The target was a LysR family transcriptional regulator from Gammaproteobacteria, and the sequence used may be just one domain of it.

Target sequence: MDIHTLSVFIEVARSGSFSRAAENLYLTQPAVSKRIAALESELSAPLFNRIGRNISLTEAGEILLPKALQMIADADEMQRAVTVSQTISAASC

Starting binder, a 91-residue minibinder: MSKEEAEKFKKEIMNSFFDIGINFMYAIGMSGEEAADILEEPLNKLKEMSDEEMIKAILDFFENILPEEVAKKAVKIFLEDLEEIYKKFLQ

Predicted starting complex, target first:
Amino acid sequence: MDIHTLSVFIEVARSGSFSRAAENLYLTQPAVSKRIAALESELSAPLFNRIGRNISLTEAGEILLPKALQMIADADEMQRAVTVSQTISAASC
Amino acid sequence: MSKEEAEKFKKEIMNSFFDIGINFMYAIGMSGEEAADILEEPLNKLKEMSDEEMIKAILDFFENILPEEVAKKAVKIFLEDLEEIYKKFLQ
Repeated sequence: MDIHTLSVFIEVARSGSFSRAAENLYLTQPAVSKRIAALESELSAPLFNRIGRNISLTEAGEILLPKALQMIADADEMQRAVTVSQTISAASC
Repeated sequence: MSKEEAEKFKKEIMNSFFDIGINFMYAIGMSGEEAADILEEPLNKLKEMSDEEMIKAILDFFENILPEEVAKKAVKIFLEDLEEIYKKFLQ
């Protein structure tokens, strides 16, 4: 499970469509579906209810979404913290 | 219809095909990965077809891949989507 796959999961949940998520992420539709399938396999749980053409989050998907958003936010903060540290060090020179 | 609108029209039909296909193949017990693999080749071939050829190929695909009762549901939803797409672009 990596940040890239969590980003795909977030986009499918947000857009409500594998096709729409693929458009927004500049990925192919099969690539989006395969990444979601891999995540579901790793977690041993379906993340989406798939009824006709509609999708919605399962209980597992609803648990995952806020945690995935927090992991993305934490990854961004870690990068910013390192960048700020380097800027402060350069300025003391 | 402009070239941009014609491309968008075709894209809407292909999106309907994929979203319906992936959901119904999952509903009959396929893994998401297996369903995506099966849909990849048809999706690529549809890009090169005329609109009429594409619609016929989609209907044939659903009837060949899905059990009869499931195929009827998928076809019904696809035709409903197609009607809405036609209203949007060709009214």

The site on the target combined a mostly helical surface (Ser17 to Arg20, Glu23, Gln29, Pro30, Ser33, Lys34 and Ala37) with a strand-loop-strand segment from Arg50 to Ile55. The starting binder met it mainly through helix 1, with helix 2 beside target Pro30 and Lys34 and helix 4 beside target Gly52 and Arg53.

All structures, and every gain, loss or lack of change described here, were computed rather than measured. Each mutant was made from and compared with the baseline, the best design up to that point.

## Mutant 1: position 77

Ile77 to Leu, in binder helix 4, increased predicted affinity. Isoleucine had rested against target Gly52 and Arg53, whereas leucine touched only Gly52. The contacts did not explain the gain, though leucine generally suits a helix better than a beta-branched residue does. Leu77 entered the baseline.

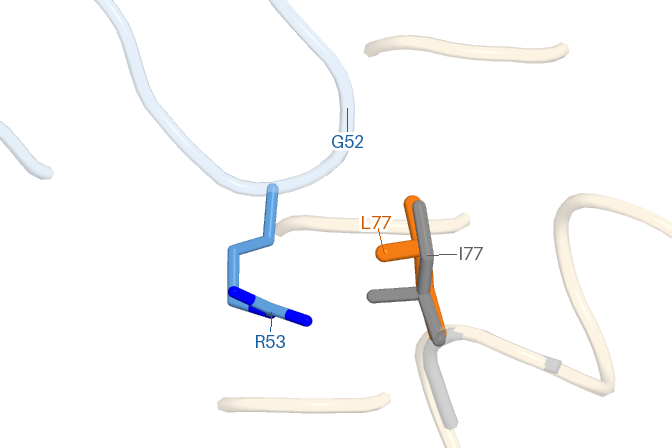
Ile77 to Leu near target Gly52 and Arg53, with the old side chain gray, the new one orange and target residues blue. Here and below, any dashes link polar atoms that lie close in one sampled model; the text goes by what most predictions agree on, which may be fewer bonds.

## Mutant 2: positions 18 and 26

With Phe18 to Tyr and Tyr26 to Val, both in helix 1, the modelled interaction got stronger. Tyr18 kept the ring's contacts with target Phe18, Gln29 and Pro30, and added hydrogen bonds to target Ser33 and the Gln29 backbone. Val26 lay against target Arg50, as the tyrosine had. The new hydrogen bonds were a plausible source of the gain, but neither edit was tested alone. Both were carried forward.

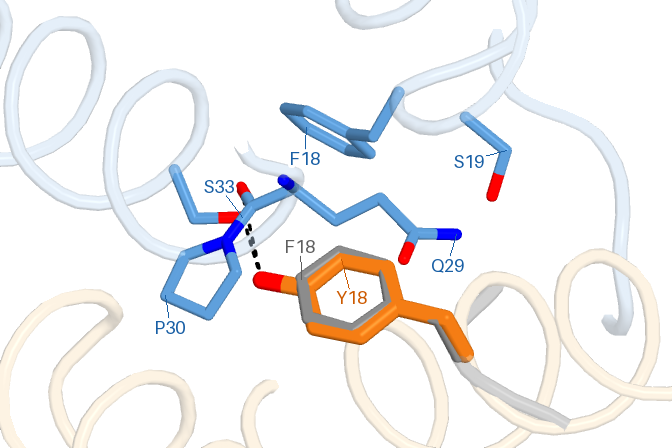
Phe18 to Tyr among target Phe18, Ser19, Gln29, Pro30 and Ser33.

## Mutant 3: positions 37 and 40

Asp37 to Glu together with Glu40 to Asn, in helix 2, was computed to be unfavorable. The longer Glu37 kept the salt bridge to target Lys34 and also lay along that side chain. Neutral Asn40 stayed against target Pro30 but lost the salt bridge Glu40 had made to Lys34. Less negative charge around the lysine may have been the cost, although the edits were not separated. Neither was kept.

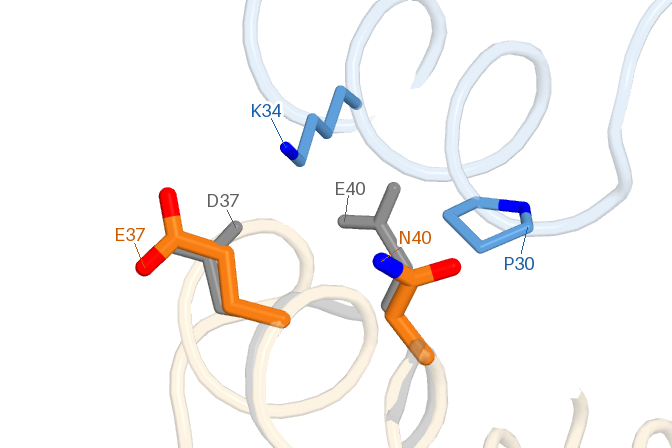
Asp37 to Glu and Glu40 to Asn beside target Pro30 and Lys34.

## Mutant 4: position 26

Val26 to Thr gave a mutant expected to be a weaker binder. Threonine has nearly the shape of valine, with a hydroxyl replacing a methyl, and it exchanged the nonpolar contact with target Arg50 for a hydrogen bond. This suggested that covering the arginine was worth more here than bonding to it. Val26 stayed.

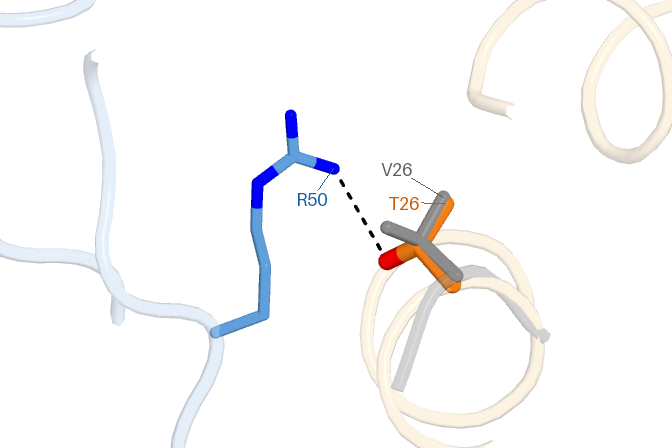
Val26 to Thr next to target Arg50.

## Mutant 5: positions 24 and 26

Phe24 to Leu and Val26 to Tyr, in helix 1, sharply decreased predicted affinity. Phe24 had covered target Gly52, whose lack of a side chain lets a flat ring approach the backbone, and leucine only grazed it. Tyr26 still met target Arg50. Elsewhere, binder Tyr18 lost contact with target Phe18, binder Asn23 lost its hydrogen bond to the target Asn54 backbone, and binder Leu43 left target Pro30. Such scattered losses suggested a shifted fit, which could not be assigned to either edit. The baseline was unchanged.

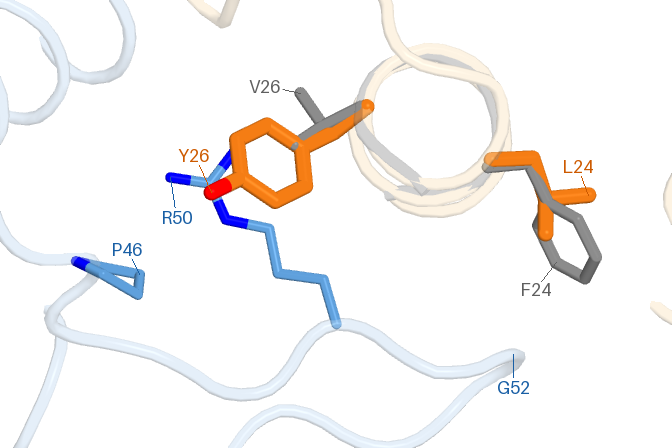
Phe24 to Leu and Val26 to Tyr with target Pro46, Arg50 and Gly52.

## Mutant 6: position 22

Ile22 to Tyr, in helix 1, made the design far less likely to bind, by the model. Isoleucine had sat against target Phe18 and Ser33. Tyrosine kept those contacts and reached target Arg50, but binder Tyr18 came away from target Phe18. The larger ring probably crowded its neighbor, and the edit was dropped.

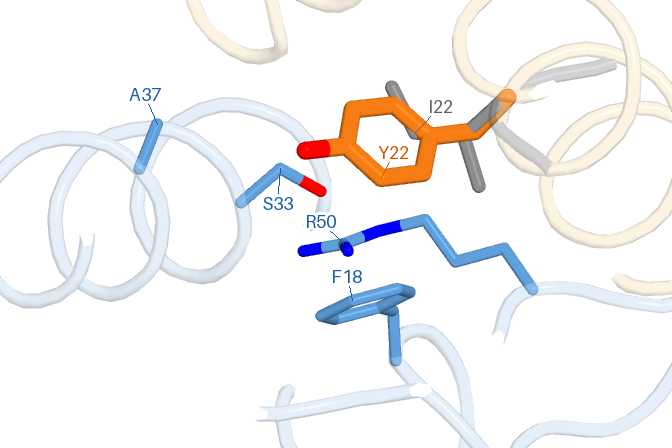
Ile22 to Tyr among target Phe18, Ser33, Ala37 and Arg50.

## Mutant 7: position 48

Glu48 to Lys, in helix 2, left predicted affinity about the same. Neither residue made lasting contact with the target, which probably explained why reversing the charge mattered so little. Binder Leu43 lost its contact with target Gln29 at no evident cost. Glu48 was retained.

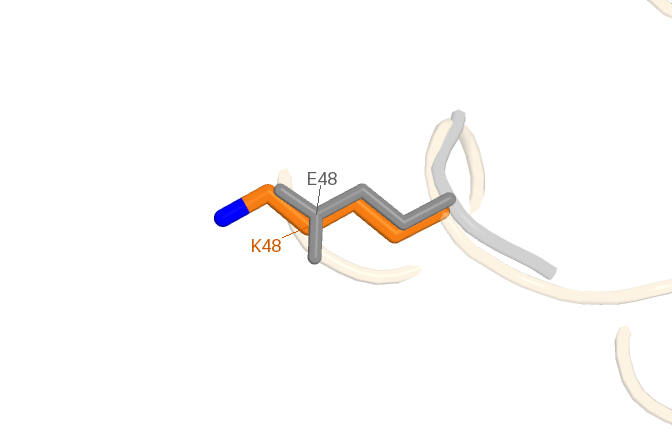
Glu48 to Lys, with no target residue close enough to be drawn.

## Mutant 8: positions 11 and 26

The modelled interaction got much weaker with Lys11 to Ser and Val26 to Asn, both in helix 1. Lys11 had lain against target Glu23 and formed a salt bridge with it, while the short, neutral serine hardly reached it. Asn26 still touched target Arg50, and binder Ile22 lost contact with target Ser33. The missing charge pair and the more polar residue at 26 could each have contributed. Both edits were discarded.

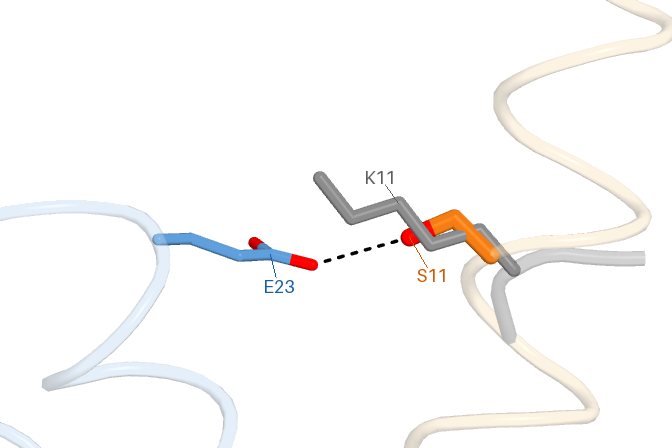
Lys11 to Ser opposite target Glu23.

## Mutant 9: position 22

Ile22 to Arg was computed to be highly unfavorable. The model could no longer place the binder reliably, so no new contacts could be read. A long, charged side chain was presumably a poor match for the space by target Phe18 and Ser33, particularly with the positive target Arg50 nearby. Ile22 remained.

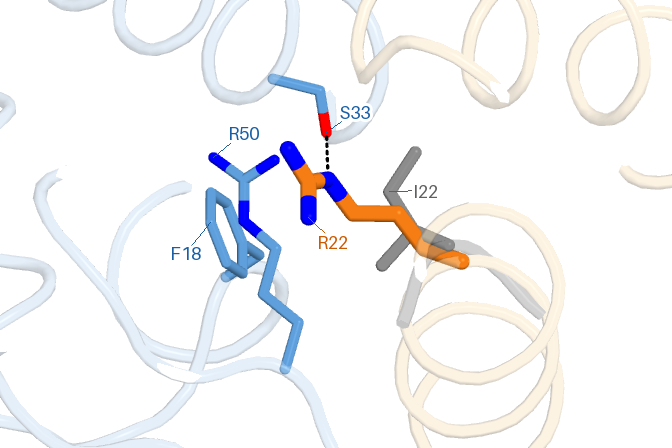
Ile22 to Arg with target Phe18, Ser33 and Arg50.

## Mutant 10: position 22

After Ile22 to Phe, the design was expected to be a much weaker binder. Like tyrosine, phenylalanine touched target Phe18, Ser33 and Arg50, while binder Tyr18 lost its contact with target Phe18. Because this happened with or without a hydroxyl, ring bulk was the likelier problem. The baseline again kept isoleucine.

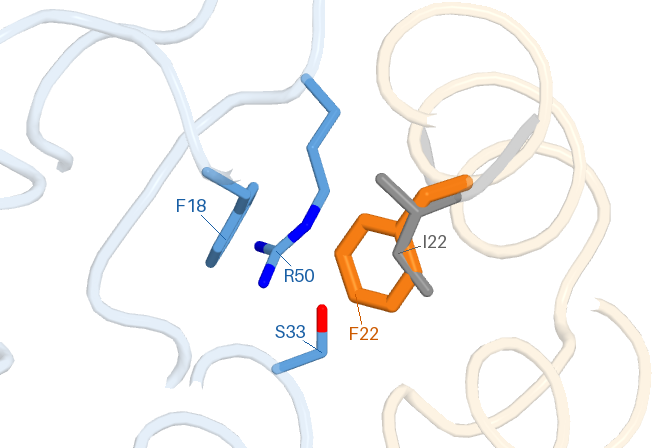
Ile22 to Phe beside target Phe18, Ser33 and Arg50.

## Mutant 11: position 18

Tyr18 to Leu brought a large decrease in predicted affinity. No dependable binding arrangement emerged. Leucine could offer neither the ring that had lain against target Phe18, Gln29 and Pro30 nor the hydroxyl for bonding to Ser33 and the Gln29 backbone. Since phenylalanine had supported a defined interface in the starting binder, the ring itself seemed important. Tyr18 was kept.

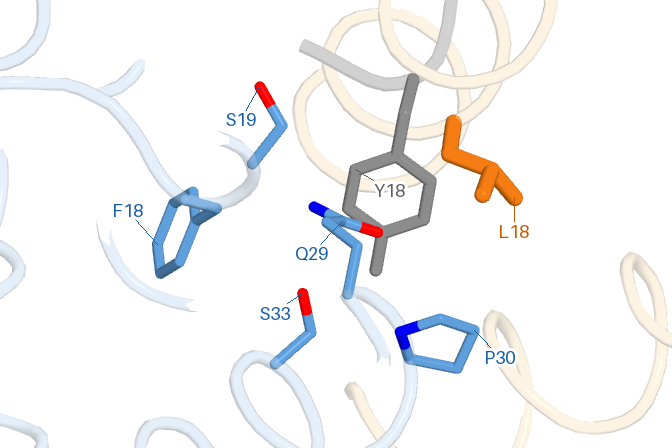
Tyr18 to Leu among target Phe18, Ser19, Gln29, Pro30 and Ser33.

## Mutant 12: position 27

Ala27 to Ile, in helix 1, made the design more likely to bind, by the model. Alanine had made no lasting contact, whereas isoleucine reached target Arg50, and binder Asn23 gained a hydrogen bond to the same arginine. The added nonpolar surface may have held the flexible Arg50 side chain where Asn23 could engage it. Ile27 joined the baseline.

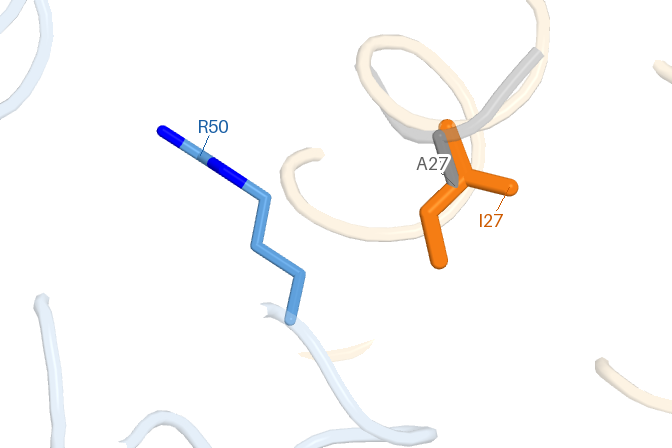
Ala27 to Ile next to target Arg50.

## Mutant 13: positions 15 and 24

Combining Asn15 to Gly with Phe24 to Leu, in helix 1, weakened the modelled interaction. Gly15 preserved the backbone hydrogen bond to target Ser19, but lost the side-chain contact with it and the hydrogen bonds to target Glu23 and Gln29. Leu24 made no persistent contact with target Gly52, and binder Lys11 no longer lay against Glu23. Glycine also tends to destabilize helices. Either edit could have accounted for the decline, and neither was adopted.

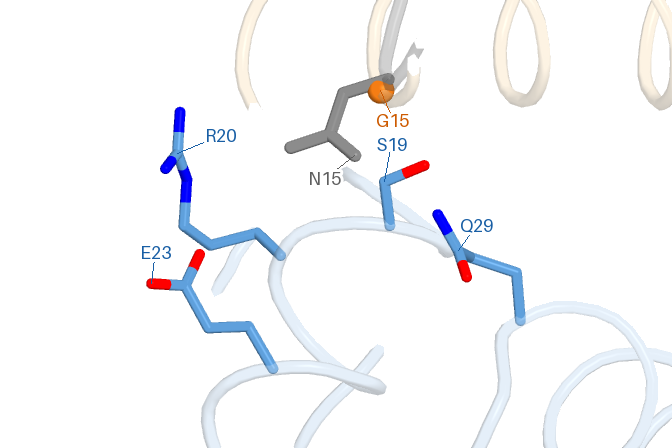
Asn15 to Gly near target Ser19, Arg20, Glu23 and Gln29.

## Mutant 14: positions 19 and 24

Asp19 to Glu with Phe24 to Asp, in helix 1, was computed to be very unfavorable. The binder's placement became uncertain, leaving only the old contacts to reason from. Asp19 had hydrogen bonded to target Ser17 and to the side chain and backbone of Ser19, a geometry that a longer acid might have missed. Asp24 put a small, charged group where a ring had covered target Gly52. Their separate effects were unknown, and the baseline stood.

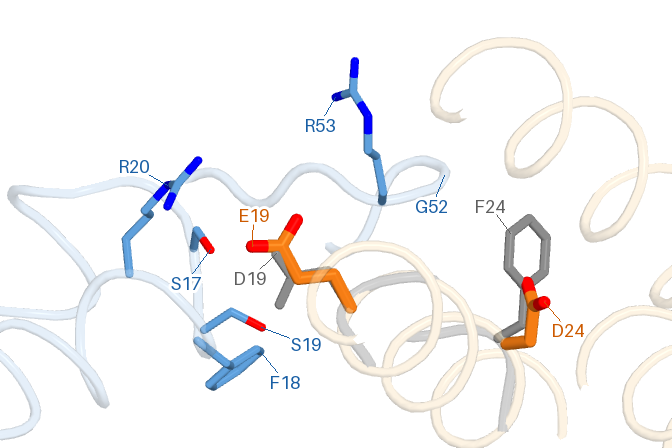
Asp19 to Glu and Phe24 to Asp, laid onto the baseline's pose, with target Ser17, Phe18, Ser19, Arg20, Gly52 and Arg53.

## Mutant 15: position 14

Met14 to Leu, in helix 1, made no appreciable difference to the modelled interaction. Both nonpolar side chains only brushed target Gln29, so the position appeared peripheral to the interface. Met14 stayed.

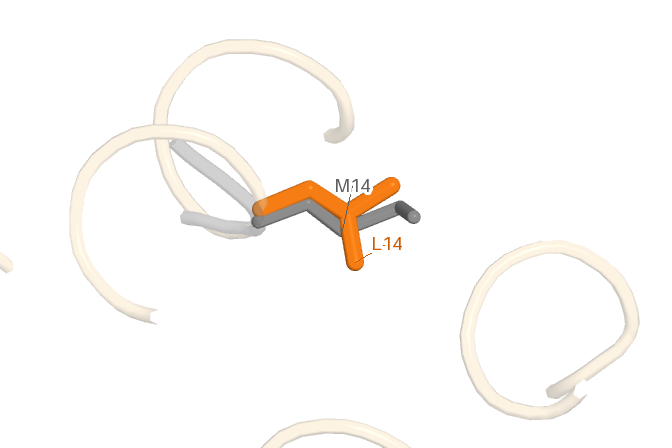
Met14 to Leu, with no target residue near enough to be shown.

## Mutant 16: position 36

Predicted affinity decreased with Ala36 to Val, in helix 2. Valine kept alanine's contacts with target Pro30 and Lys34 and added one with Ser33. However, binder Ile22 lost its own contact with Ser33, and binder Asp37 lost its salt bridge to Lys34. The extra bulk probably disturbed a close approach between the helices. Ala36 was retained.

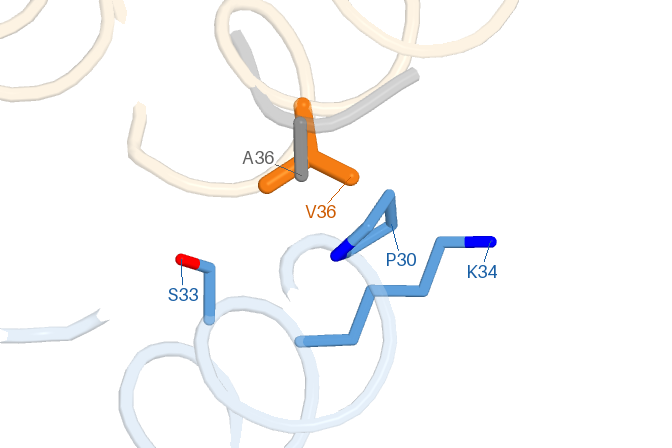
Ala36 to Val against target Pro30, Ser33 and Lys34.

## The final design

The best design was mutant 12, which carried Phe18 to Tyr, Tyr26 to Val, Ala27 to Ile and Ile77 to Leu. It was expected to be a much stronger binder than the starting design, and its interface was modelled with confidence.

Final sequence: MSKEEAEKFKKEIMNSFYDIGINFMVIIGMSGEEAADILEEPLNKLKEMSDEEMIKAILDFFENILPEEVAKKAVKLFLEDLEEIYKKFLQ

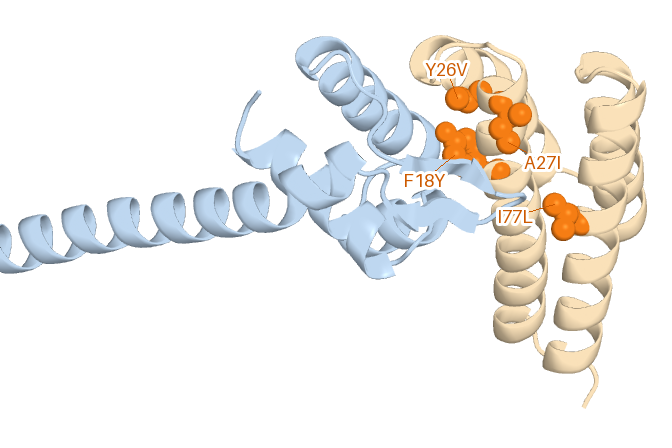
The final complex, with the target pale blue, the binder pale orange and side chains that differ from the start as orange spheres.

## What the target wanted

The predictions favored an interface carried by binder helix 1. Position 18 called for an aromatic ring against target Phe18, Gln29 and Pro30, with tyrosine also supplying hydrogen bonds. Beside it, position 22 suited a compact aliphatic residue such as isoleucine. Target Arg50 was best met by nonpolar Val26 and Ile27, with binder Asn23 bonding to it and to the backbone from Gly52 to Asn54. Over target Gly52, the predictions preferred Leu77 and appeared to prefer Phe24, though that ring was only ever replaced alongside other edits.

Polar binder residues surrounded these contacts: Asn15 and Asp19 bonded around target Ser19, while Glu12, Asp37 and Asp81 formed salt bridges with target Arg20, Lys34 and Arg53, respectively. Binder Lys11 and Glu40 still touched the target in the final model, without their initial salt bridges. Support for these residues came only from paired edits or modelled contacts. Positions 14 and 48 tolerated the substitutions tried.

The predictions argued against rings or arginine at 22, leucine at 18, polar residues at 26 and extra bulk at 36. An added contact was not enough in itself, and the model favored side chains that filled open space while leaving their neighbors' interactions in place.